Side chains at the interface of a minibinder and a DUF4783 protein

A histidine, set in a β-strand beside an isoleucine, marked the binding site on the target, a DUF4783 domain-containing protein from Marinilabiliaceae. The surrounding strands carried hydrophobic and basic side chains, and the chain ended in an acidic tail. All structures and binding effects described here were computed, and none was measured.

Target sequence: MNIQRSTSISGKIVVALFLMLSTAGHAQFPSAIVQATNAADADELSKYFNSKIELVLPEKTGVCSDAQAKLVLNEFFKKNPVTSFRVIHQGIRESSSFAIGKYQSGSTNYRFYFLTKNKDSKTYIHQLRIERQDD

Starting binder, 80 residues: DEELEDEVAEILAKELKKLGPKALYNVLKALYKIAFKSKDSKVSDSIYAILKRLIAKMAPHFEDQEELEDIVYDAFMAAQ

Folding the sequences together gives this model.
């Protein structure tokens, strides 16, 4: 598209509005999940668990109930108190999303991988993988 | 370093705009695989930074943003 500069500012406003409309309606990885993880709050995070969730942790791998996942994550957070958590990469596909985050617990780094799906305007975590990083 | 990561992403984006969506998928999949296998957080952090920048640089090339999002998601899932 060859946008010629007009004699006014209106052309820049139209381009800006077009760009905003082009990104409208895209799903993003839920900030509530990021906030719960940054707080190391397994109770809050568990509100987003699917009824069956695949957990992949260094000591435990398997499909478990939301209640079981809550207990496992609570233990992880107690053993690994959060220093910081941030999403470093994410993507979406219609009603699904993934996020890759960096979780620091003192000098230990973990990579968090979330896979979520939306159903009935609610977001559900279907997979949570936690991998310890060497450093 | 952010400047190096941006330069790598720019070079990749320039070439991938010429090669098309299938090449983009294969490059993204390869980068995700390397990042997933790496135990060195400096390496994986840099690759994810490159991925983020590359995807952003490719976005203006795609008229349909859902096509780009699908390519990224499919590459991520295939690399696991």
């Amino acid at each position: 598209m060859n946008i010629q500069r007009s004699t006014s500012i209106s052309g820049k406003i139209v381009v800006a509005l077009f760009l905003m409309l082009s990104t409208a309606g895209h799903a993003q990885f839920p900030s509530a999940i990021v906030q719960a993880t940054n707080a190391a709050d397994a109770d809050e995070l568990s509100k987003y668990f699917n009824s069956k969730i695949e957990l992949v942790l260094p000591e435990k791998t398997g499909v478990c109930s939301d209640a079981q996942a809550k207990l496992v994550l609570n233990e992880f957070f107690k053993k690994n108190p959060v220093t910081s958590f941030r999403v470093i990469h994410q993507g979406i596909r219609e009603s699904s999303s993934f996020a890759i985050g960096k979780y620091q617990s003192g000098s230990t780094n973990y990579r968090f991988y979330f896979l979520t799906k939306n159903k009935d305007s609610k977001t559900y975590i279907h997979q949570l993988r936690i991998e310890r990083q060497d450093d | 370093d952010e400047e190096l990561e941006d330069e790598v992403a720019e070079i990749l984006a320039k070439e991938l705009k010429k090669l098309g969506p299938k090449a983009l998928y294969n490059v993204l999949k390869a980068l995700y695989k390397i990042a997933f296998k790496s135990k060195d957080s400096k390496v994986s952090d840099s690759i994810y930074a490159i991925l983020k920048r590359l995807i952003a640089k490719m976005a203006p090339h795609f008229e349909d943003q859902e096509e780009l999002e699908d390519i990224v998601y499919d590459a991520f899932m295939a690399a696991q």

Helix 2 of the binder placed Tyr32 against that histidine, the target's His89. Helix 3 presented Asp45 and Tyr48 to the strands, the loop before it met the target's tail, and helix 4 lay over the target's Arg93 and Phe98. Each design was made from the best one so far, called the baseline, and compared with it.

1. Tyr48→Phe left predicted affinity about the same. Like tyrosine, phenylalanine rested against the target's Ile88, His89 and Ile100, and it also reached Arg111. Elsewhere, the backbone hydrogen bond between binder Ser41 and target Asp135 was lost. The hydroxyl seemed dispensable here, but the baseline kept tyrosine.

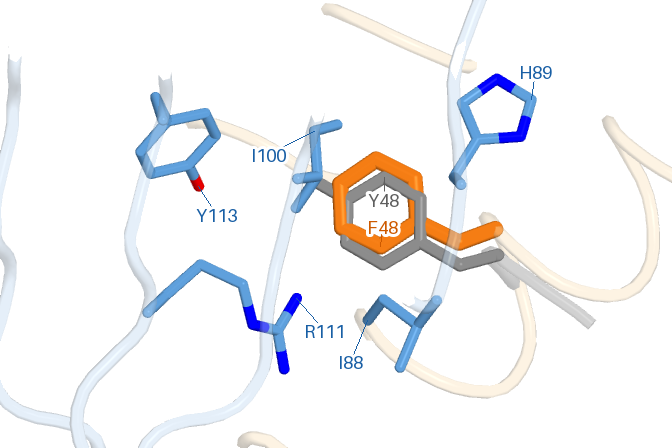
Tyr48→Phe, with the old side chain in gray, the new one in orange, and target residues including Ile88, His89 and Ile100 in blue. These views use one predicted model apiece and draw its polar contacts as dashes; a bond that most other predictions lack is treated as absent in the text.

2. Asp45→Lys lowered predicted affinity. The aspartate had formed salt bridges from helix 3 to the target's Lys102 and Arg111. Lysine gave these up and brought a positive charge near the target's Arg86, so attraction probably turned into repulsion over this basic patch.

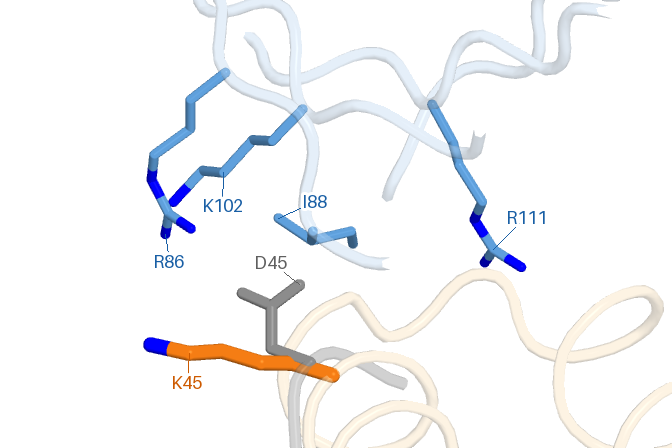
Asp45→Lys with the target's Arg86, Lys102 and Arg111.

3. With Tyr73→Ser, predicted affinity fell. The tyrosine on helix 4 had spread across the target's Arg93, Ser96, Ser97, Phe98 and Leu115, whereas serine only grazed Arg93 and Phe98. So small a side chain presumably left much of this surface uncovered.

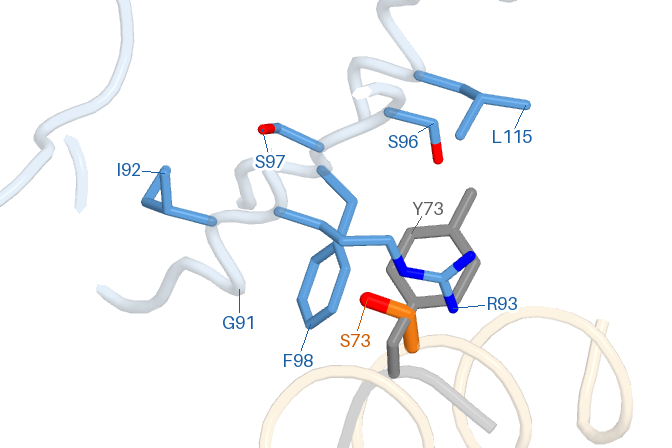
Tyr73→Ser with the target's Arg93, Ser96, Ser97, Phe98 and Leu115.

4. Tyr48→Gln gave a much lower predicted affinity. Glutamine still touched the target's Ile88 and Ile100 but no longer lay against His89. Since phenylalanine had been tolerated, the likely requirement was an aromatic ring, which suits a histidine and nearby isoleucines better than a flexible, polar amide does.

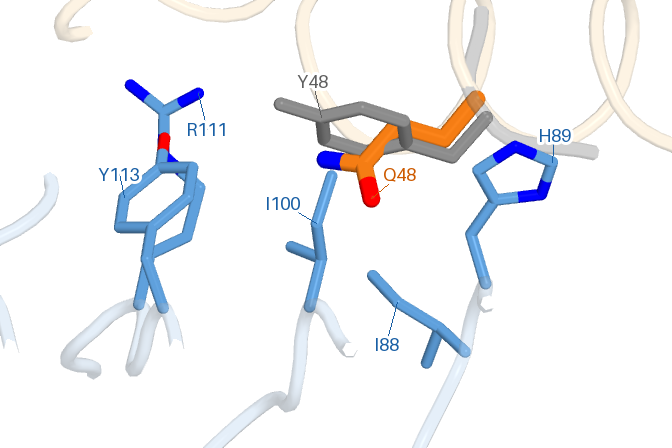
Tyr48→Gln beside the target's Ile88, His89 and Ile100.

5. Asp40→Ser raised predicted affinity. In the binder's loop, aspartate had sat close to another negative charge, the target's Asp135. Serine hydrogen-bonded to that same residue, plausibly replacing a repulsion with a favorable contact. Binder Phe76 also gained contact with target Tyr113. This design became the baseline.

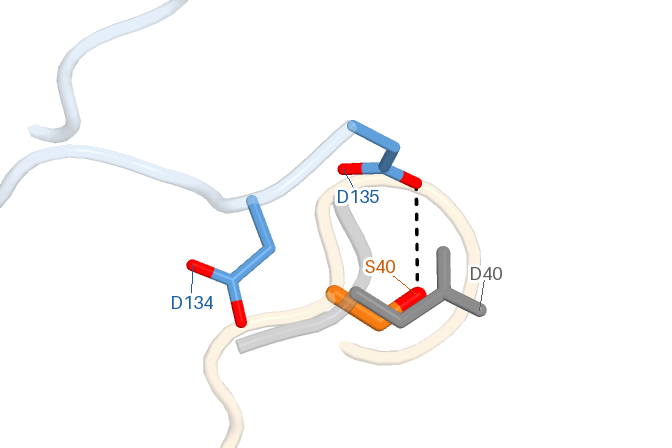
Asp40→Ser beside the target's Asp134 and Asp135.

6. For Asp45→Trp + Tyr73→Ile, predicted affinity was far lower. Tryptophan lay against the target's Ile88, Lys102 and Arg111 but could not replace the salt bridges. Isoleucine touched the target's Gly91, Arg93 and Phe98 while giving up Ser96, Ser97 and Leu115. Both lost charge pairing and reduced coverage may have contributed, and this design could not separate them.

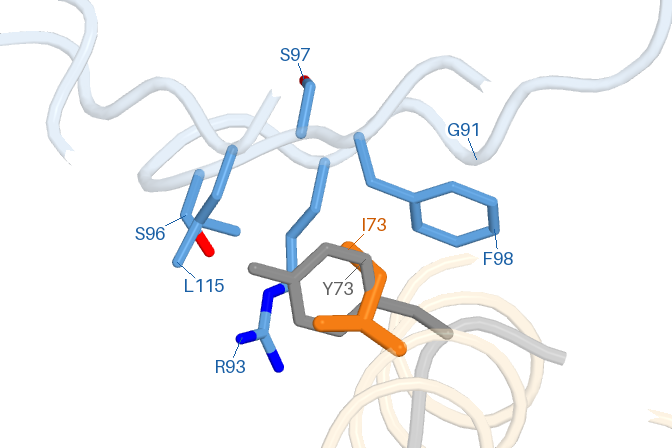
Tyr73→Ile with the target's Gly91, Arg93, Phe98 and Leu115.

7. Lys42→Leu + Glu69→Trp brought predicted affinity down. On helix 3, leucine preserved lysine's backbone hydrogen bond to the target's Asp135. On helix 4, tryptophan traded glutamate's hydrogen bond to the target's His26 for contact with Gly91 and Arg93. Binder Ser40 also lost its bond to target Asp135, and binder Asp74 its salt bridge to target Arg93. These indirect losses may have mattered, though neither swap could be blamed alone.

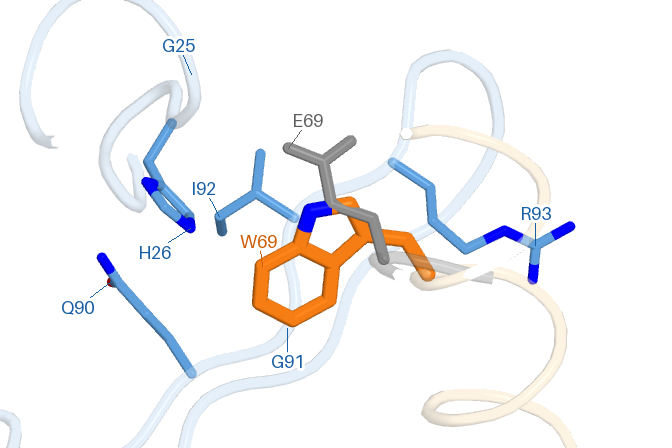
Glu69→Trp with the target's His26, Gly91 and Arg93.

8. Val72→Leu made little difference to predicted affinity. Either side chain reached from helix 4 to the target's Phe98, suggesting room for a slightly larger aliphatic group. Hydrogen bonds from binder Tyr48 to target Tyr113 and from binder Glu69 to target His26 disappeared without evident net cost. Valine stayed.

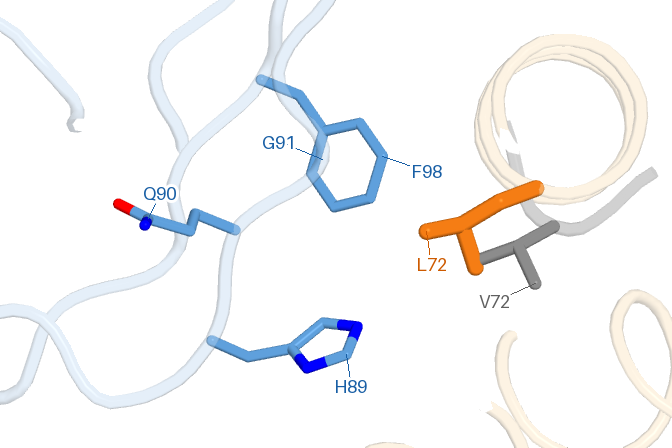
Val72→Leu near the target's His89 and Phe98.

9. Tyr32→Leu sharply lowered predicted affinity. The tyrosine on helix 2 had both leaned on the target's His89 and hydrogen-bonded to it. The leucine variant could not be placed reliably on the target, so its contacts were unknown. The missing ring, the missing hydroxyl or both could have been responsible.

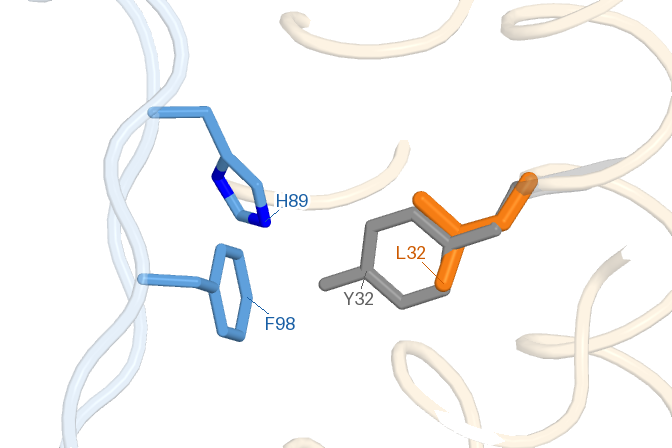
Tyr32→Leu, overlaid on the baseline's pose, with the target's His89 and Phe98.

10. After Lys39→Arg, predicted affinity was essentially unchanged. Both loop residues rested against the target's Asp134 and made a hydrogen bond to it from main chain to main chain. Such a bond needs no particular side chain, which may explain the tolerance for a similar one. The baseline kept lysine.

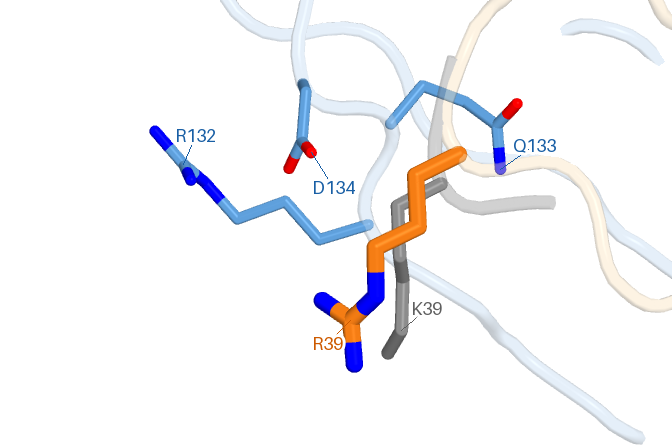
Lys39→Arg beside the target's Arg132, Gln133 and Asp134.

11. Tyr32→Phe left predicted affinity far below the baseline's. The ring still met the target's His89 and now touched Ile100 as well, but the hydrogen bond to His89 was gone. Leucine had also lacked a hydroxyl, so that group appeared to be crucial. The same chemical change had been harmless at binder position 48, a reminder that tyrosines at one histidine can serve different roles.

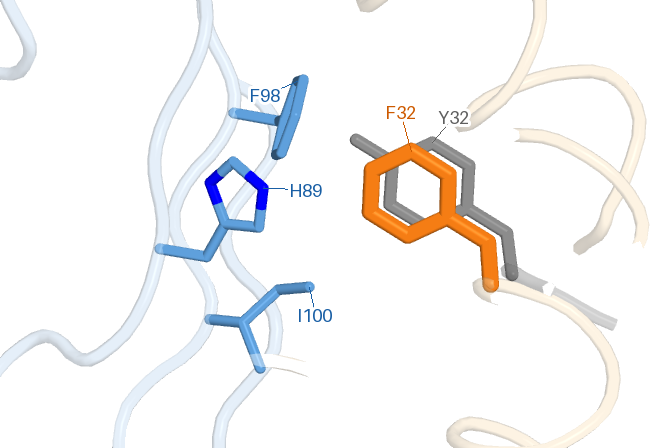
Tyr32→Phe with the target's His89, Phe98 and Ile100.

12. Ser41→Glu resulted in lower predicted affinity. At the start of helix 3, serine had touched the target's Gln133 and held Asp135 through backbone and side-chain hydrogen bonds. Glutamate instead formed a salt bridge with the target's Lys102 and hydrogen bonds with Asn109 and the Asp134 backbone. Losing the bonds to Asp135 and placing a like charge beside it apparently outweighed those gains.

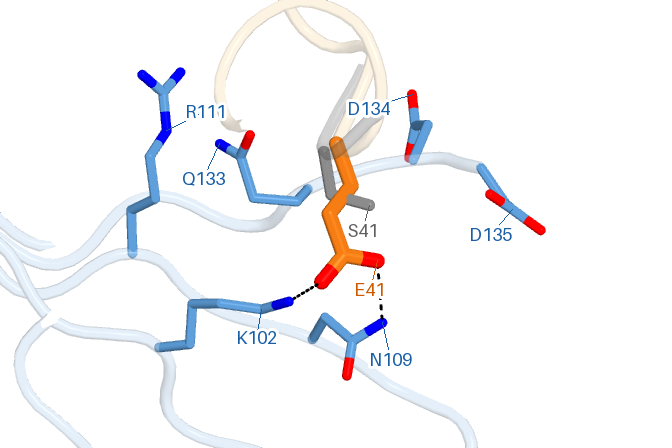
Ser41→Glu among the target's Lys102, Asn109, Gln133, Asp134 and Asp135.

13. With Asp1→Ser + Ser44→Gly, predicted affinity was higher. The binder's first residue made no lasting contact with the target in either form. On helix 3, glycine gave up serine's hydrogen bond to the target's Arg111 and only brushed it, while binder Ser41 gained a backbone hydrogen bond to that arginine. Removing a side chain may have let the arginine settle differently, but neither swap was tested alone. Both entered the baseline.

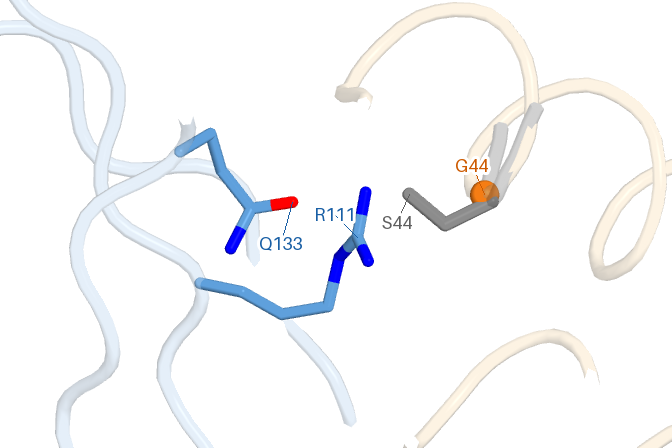
Ser44→Gly near the target's Arg111 and Gln133.

14. Lys52→Asn increased predicted affinity. Lysine on helix 3 had made only glancing contact with the target's His89. Asparagine hydrogen-bonded to both His89 and the backbone of the neighboring Ile88, although binder Tyr48 lost its bond to target Tyr113. A short amide, able to donate and accept hydrogen bonds, probably fitted this strand better than a long, charged chain. The swap was carried forward.

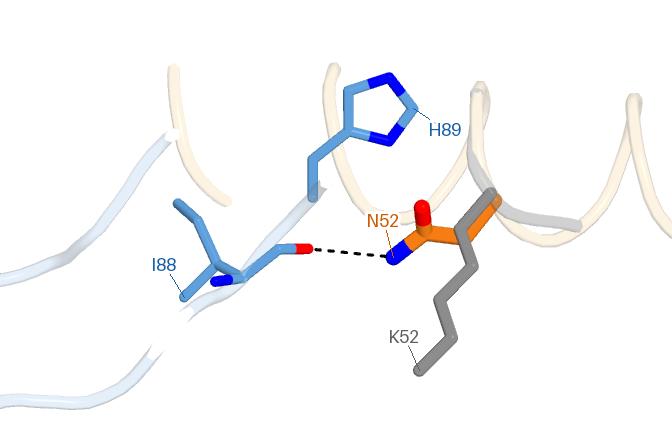
Lys52→Asn beside the target's Ile88 and His89.

15. Asp45→Trp, this time alone, lowered predicted affinity. Tryptophan again covered the target's Ile88, Lys102 and Arg111 at the expense of the salt bridges, and the backbone hydrogen bond to Arg111 shifted from binder Ser41 to binder Ala35. Together with the lysine result, this suggested that the patch preferred negative charge to bulk. The drop was smaller than in design 6, hinting that Tyr73→Ile had also hurt, though the baselines differed.

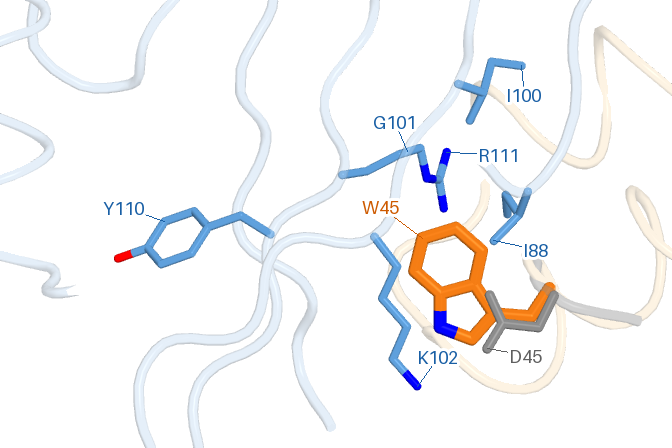
Asp45→Trp with the target's Ile88, Lys102 and Arg111.

16. Glu69→Asn held predicted affinity roughly level. Asparagine kept the contact from helix 4 to the target's Ile92 but lost the hydrogen bond to His26. As in design 8, that bond seemed to contribute little. Glutamate was retained.

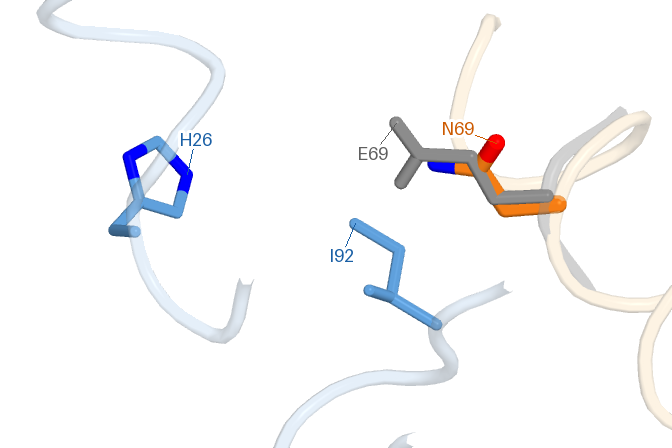
Glu69→Asn with the target's His26 and Ile92.

The best overall was design 14, which carried Asp1→Ser + Asp40→Ser + Ser44→Gly + Lys52→Asn. Its predicted affinity was far higher than that of the starting binder, and its interface was modelled with confidence.

Final sequence: SEELEDEVAEILAKELKKLGPKALYNVLKALYKIAFKSKSSKVGDSIYAILNRLIAKMAPHFEDQEELEDIVYDAFMAAQ

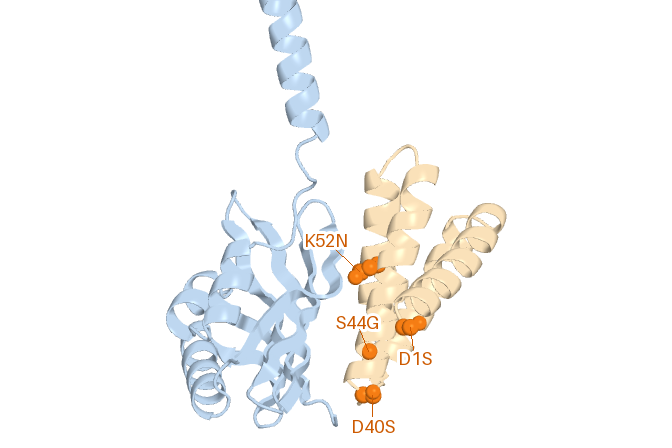
The final complex, with the target in pale blue, the binder in pale orange, and the side chains that differ from the start as orange spheres.

Around the target's His89, the predictions favored a combination of rings and hydrogen bonds: tyrosine with its hydroxyl at binder position 32, an aromatic ring at 48, and asparagine at 52. They also favored aspartate at binder position 45, facing the target's Lys102 and Arg111, and a broad tyrosine at 73, covering the target's Arg93, Phe98 and Leu115. Beside the acidic tail they preferred small, neutral hydrogen-bonding serines at binder positions 40 and 41. Glycine at 44 was favored only as part of a pair, while binder positions 39, 69 and 72 tolerated modest swaps.

The changes to avoid, by the same predictions, were acidic side chains near the target's Asp135, lysine or tryptophan in place of the binder's Asp45, loss of the rings at 48 or 73, and loss of the hydroxyl at 32.